Engineer: A proline set within a helix, just past a pair of aspartates, marks the site of interest on EthD, the ethyl tert-butyl ether degradation protein from Hyphomicrobiales. The binder is a nanobody.

The target sequence is: MIKSIALLTRKDGMTREEFLRHWVDDHAPMALSVPGLRRYVLSLIVDEPSRADIPDQQVQADGIAELWYDDKASMQQALESPEMKALRAHGAIFIGRIKMFITEEKVIIAGGQAA

The starting nanobody is: QVQLVESGGGLVQPGGSLRLSCAASGSTSSPPLMGWYRQAPGKQRELVAHITKRGHDFYADSVKGRFTISRDNAKNTVYLQMNSLKPEDTAVYYCNERGASEEPVSRGGLRVYESWGQGTQVTVSS

Analyst: Every structure and outcome here is a model's prediction, with no experiment behind it. Numbering runs sequentially along each chain and follows no antibody scheme. The starting design, our running best for now, has no reliably predicted position on the target.

Engineer: Is the A100E mutant, in CDR3, worth pursuing for binding?

Analyst: No, it is predicted to bind worse. Neither version docks convincingly, so no contacts explain the cost of the glutamate. A100 stays.

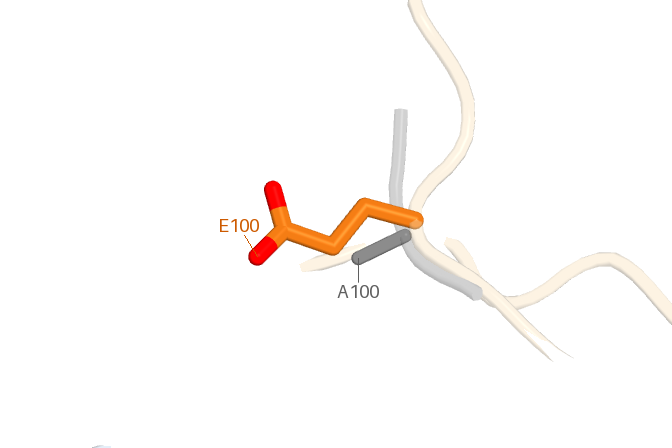
A100E with the old binder laid onto the new pose, the old side chain gray and the new one orange; target residues, otherwise blue, are too distant to draw. Dashes in these pictures mark polar contacts in a single prediction; the text follows the consensus of the predictions, so the two can differ.

Engineer: True or false: relative to the running best, P32R in CDR1 would favor binding.

Analyst: True, as modelled. A credible pose appears, in which binder R32 forms a salt bridge with target D25, rests against D25 and P29, and hydrogen-bonds to the target backbone at V24. The gain could come from these contacts or from freeing the loop of a proline. This mutant becomes the running best.

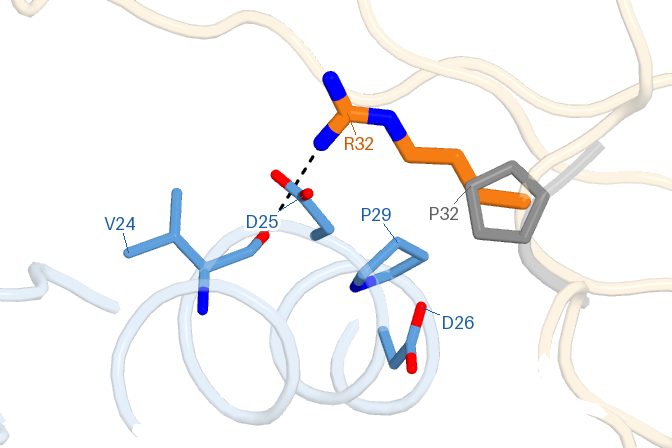
P32R with target V24, D25, D26 and P29.

Engineer: What is your verdict on F58L in CDR2: a help, a hindrance, or neither?

Analyst: A large hindrance to predicted binding. Binder F58 lies against target K85 and A86, and with leucine the pose becomes uncertain. A flat ring probably covers that helix surface better than a smaller, branched side chain. F58 stays.

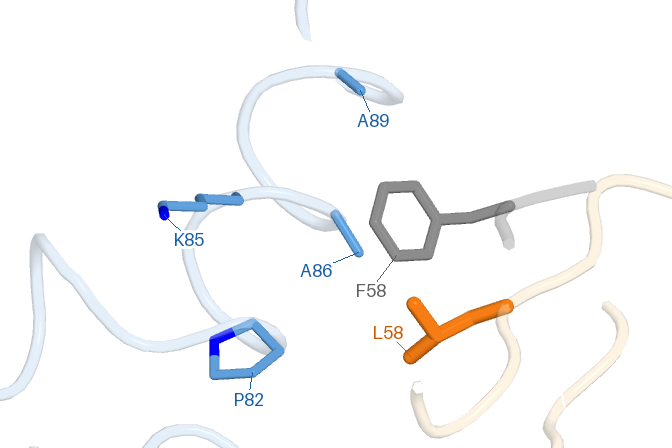
F58L with target P82, K85, A86 and A89.

Engineer: Back in CDR1, is R32N worth pursuing?

Analyst: Yes, it is expected to bind better. Arginine's salt bridge and its contacts with target V24 and P29 go, while asparagine stays against target D25 and hydrogen-bonds to its backbone. A short polar side chain apparently fits well enough that the charge is dispensable. N32 joins the running best.

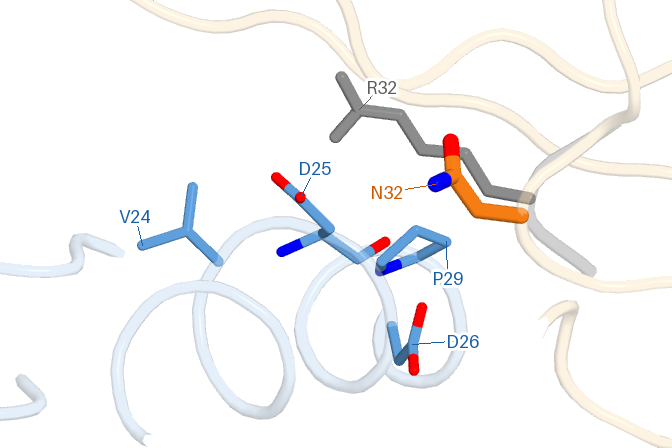
R32N with target V24, D25, D26 and P29.

Engineer: True or false: H56V in CDR2 would favor binding.

Analyst: False; it is predicted to disfavor binding strongly. Binder H56 touches target I93, and valine touches both H90 and I93, so the contacts don't account for the loss. Histidine's shape or polarity may matter, and it stays.

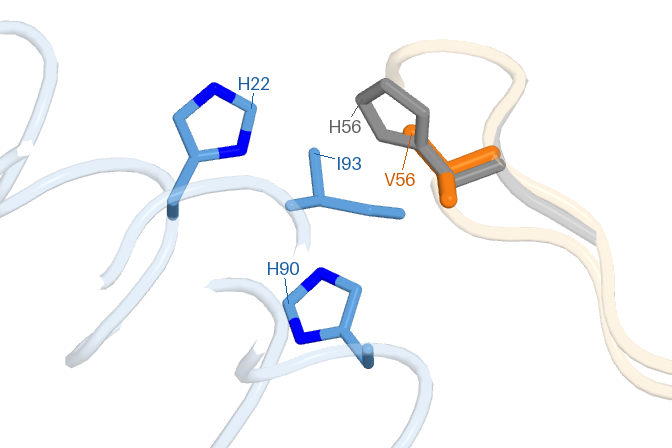
H56V with target H22, H90 and I93.

Engineer: Is R98V in CDR3 a help, a hindrance, or neither?

Analyst: A major hindrance, by the prediction. Binder R98 lies along target P29 and L32, hydrogen-bonding to S33 and the backbone of P29. With valine there is no dependable pose. Its side chain cannot make those bonds, which seem to anchor this arrangement, so R98 stays.

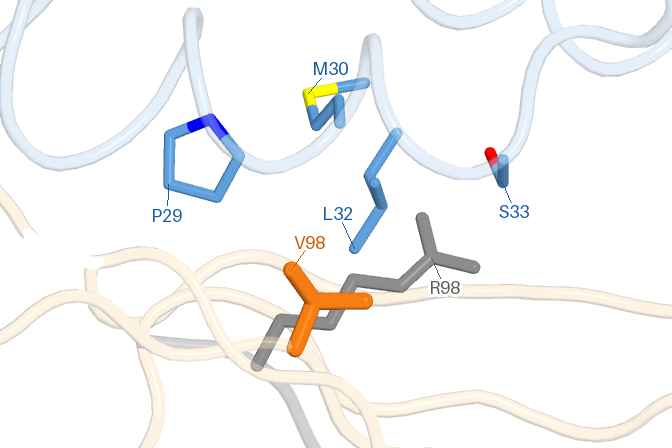
R98V with target P29, M30, L32 and S33.

Engineer: Is the L33I mutant, in CDR1, worth pursuing?

Analyst: No, its computed binding is worse. Binder L33 sits against target M30. Isoleucine keeps that contact and adds target P29, but binder R98 loses its hydrogen bonds to target P29 and S33. Branching nearer the backbone may disturb that neighboring anchor. L33 is kept.

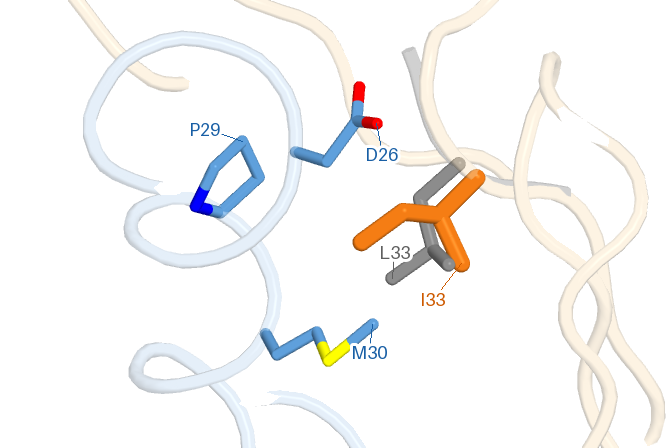
L33I with target D26, P29 and M30.

Engineer: True or false: E103G in CDR3 would favor binding.

Analyst: False; predicted binding is about the same. Neither glutamate nor glycine makes a lasting contact with the target, which probably explains the indifference. The running best keeps E103.

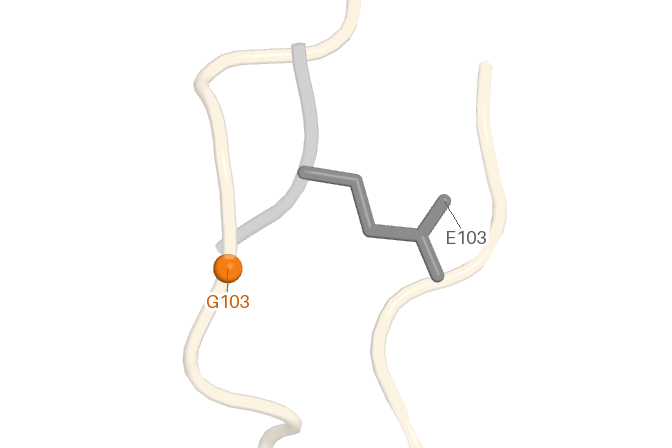
E103G with the old binder laid onto the new pose and no target residue near enough to draw.

Engineer: Could you give me your verdict on R54S in CDR2?

Analyst: A hindrance, as modelled. Binder R54 forms salt bridges with target D25 and D26 and leans on R21 and D26, despite sharing R21's positive charge. Serine only grazes D26. Binder V112 gains a contact with target A28, but that seems too little to replace the charge pairing. R54 stays.

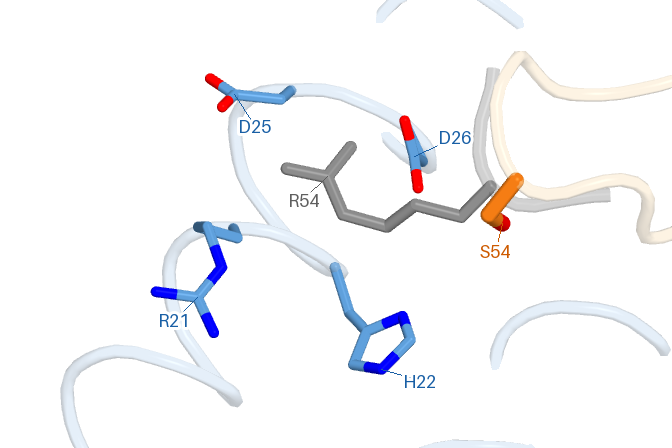
R54S with target R21, H22, D25 and D26.

Engineer: At the same position, is R54N worth pursuing?

Analyst: No, it is also predicted to bind worse. Asparagine hydrogen-bonds to target D26, but the salt bridges go, as does binder T52's packing against D26. Both substitutions suggest that these aspartates prefer a long, positive partner to a short, neutral one. R54 remains.

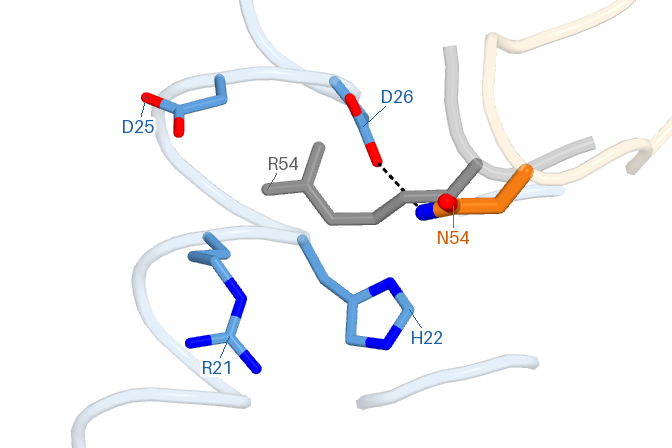
R54N with target R21, H22, D25 and D26.

Engineer: True or false: F58L in CDR2 together with A100G in CDR3 would favor binding.

Analyst: False; computed binding is far worse. In the running best, F58 covers target K85, A86 and A89, while A100 just brushes target V24 and P29. The mutant cannot be placed with confidence. F58L alone does similar harm in an earlier design, making it the likelier cause, but the glycine's share is unknown. Neither is kept.

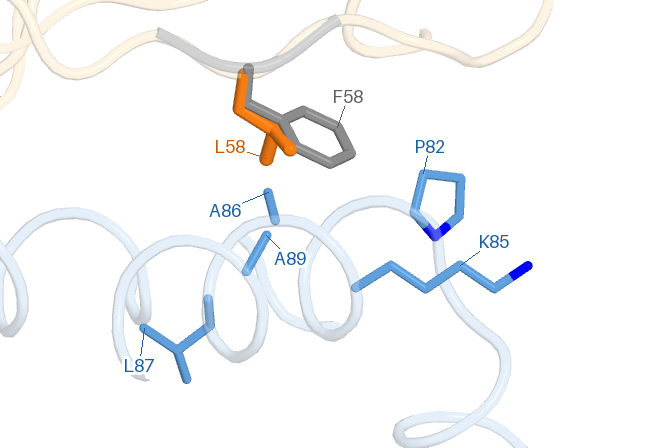
F58L, with the mutant laid onto the earlier design's pose, beside target P82, K85, A86, L87 and A89.

Engineer: And R98S in CDR3: a help, a hindrance, or neither?

Analyst: A large predicted hindrance. The docking again becomes uncertain without arginine's packing against target P29 and L32 and its hydrogen bonds to P29 and S33. Serine can hydrogen-bond too, but presumably lacks the reach this pose requires. R98 stays.

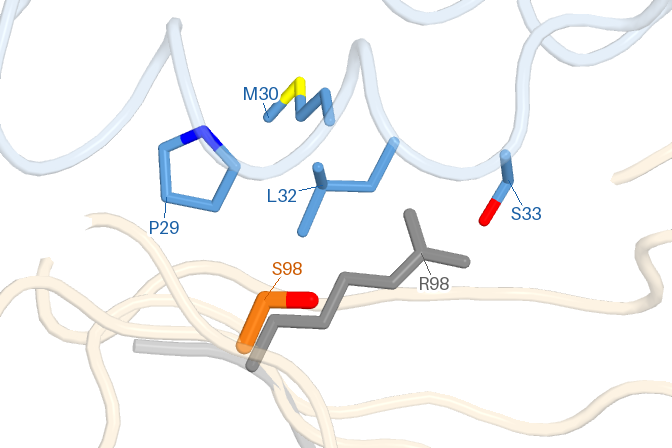
R98S with target P29, M30, L32 and S33.

Engineer: Is N32Y in CDR1 worth pursuing?

Analyst: No, it is expected to bind far worse. Binder N32 nestles against target D25 and bonds to its backbone, whereas the tyrosine mutant finds no convincing pose. Since the long, flexible arginine is tolerated here, the trouble may be the ring's rigid bulk. N32 stays.

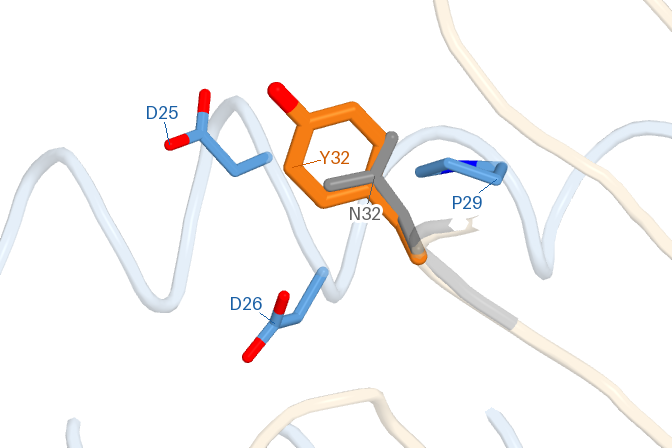
N32Y, with the mutant laid onto the earlier design's pose, beside target D25, D26 and P29.

Engineer: True or false: F58Y in CDR2 would favor binding.

Analyst: False; modelled binding is essentially unaffected. Tyrosine covers target K85, A86 and A89 just as phenylalanine does, and elsewhere binder E102 comes near the similarly charged target D25. Set beside the leucine result, this suggests that the aromatic ring is what counts. The running best keeps F58.

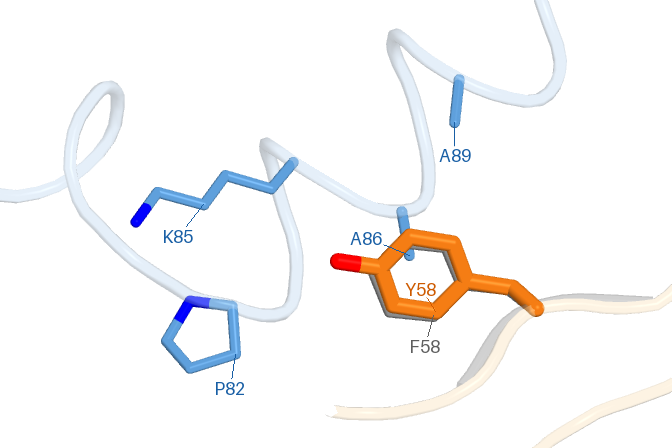
F58Y with target P82, K85, A86 and A89.

Engineer: What is your verdict on P31Y in CDR1 combined with V112R in CDR3?

Analyst: A help to predicted binding. Binder P31 has no stable contact, while tyrosine reaches target V24 and P29. Binder V112 rests on target P29 and L32; arginine keeps L32 and hydrogen-bonds to the target backbone at L37.

The pose also shifts. In the binder's framework, Y37 trades its hydrogen bond with target S33 for one with E83, and L47 meets target P82. Binder T52 gains a hydrogen bond to target D26. Meanwhile, binder N32 and H56 lose their packing against target D25 and I93, respectively. Neither substitution can take the credit alone, and both enter the running best.

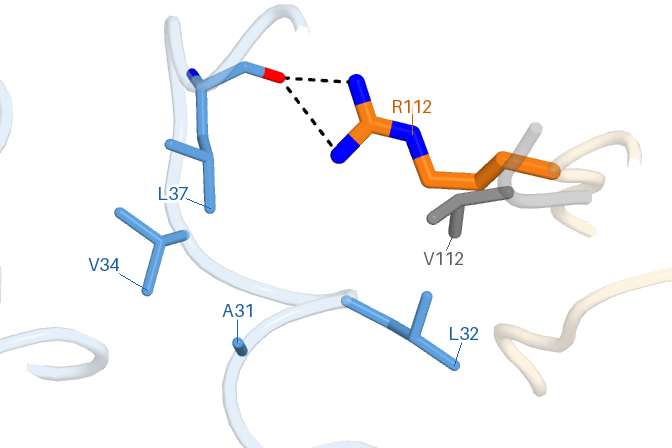
V112R, with the old binder laid onto the new pose, beside target A31, L32, V34 and L37.

Engineer: On this running best, is R98V in CDR3 worth pursuing?

Analyst: Yes, here it is predicted to bind better. In the shifted pose, binder R98 only packs against target L32 and S33, without its earlier hydrogen bonds. Valine keeps that packing, although binder Y31 stops packing against target V24. With no polar job left at position 98, a compact hydrophobic side chain plausibly suits the target's leucine better. That would explain why a substitution so damaging in the earlier pose helps in this one. V98 is kept.

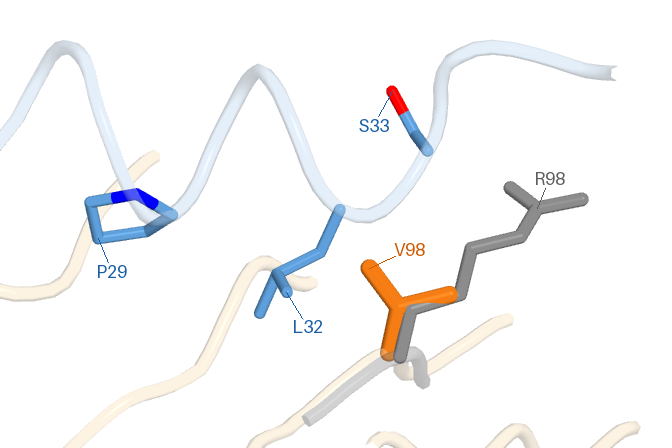
R98V with target P29, L32 and S33.

Engineer: Which design is best overall?

Analyst: The one carrying P31Y, P32N, R98V and V112R. It has a confidently modelled interface and is predicted to bind far better than the start.

Its sequence is: QVQLVESGGGLVQPGGSLRLSCAASGSTSSYNLMGWYRQAPGKQRELVAHITKRGHDFYADSVKGRFTISRDNAKNTVYLQMNSLKPEDTAVYYCNEVGASEEPVSRGGLRRYESWGQGTQVTVSS

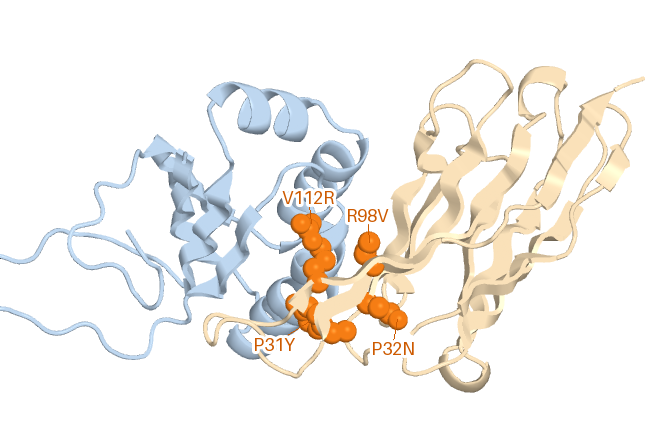
The whole final complex, with the target pale blue, the binder pale orange and the side chains that differ from the start as orange spheres.

Engineer: So what does this target want from a binder?

Analyst: Around target D25 and D26, the predictions favor polar partners. Binder R54 makes a salt bridge to D26, and binder T52 hydrogen-bonds to it. At binder position 32, asparagine is preferred to proline, arginine or tyrosine, though that comparison predates the pose shift.

Along the target stretch from A28 to S33, they favor hydrophobic cover: binder Y31 on A28 and P29, binder L33 on M30, and binder V98 and A100 on L32. Hydrogen bonds to the target backbone flank this patch in the final model, from binder Y31 to V24 and from binder R112 to L32.

On the neighboring helical surface, they favor an aromatic ring at binder position 58, against target A86, and histidine at binder position 56, spanning target H90, D26 and M30. The binder's framework Y37 and L47 add contacts with target E83 and P82.

The predictions argue against short neutral residues at binder position 54, leucine at 58, valine at 56, tyrosine at 32 and isoleucine at 33. Position 98 depends on the pose: they favor arginine while it hydrogen-bonds to the target, and valine once only packing remains.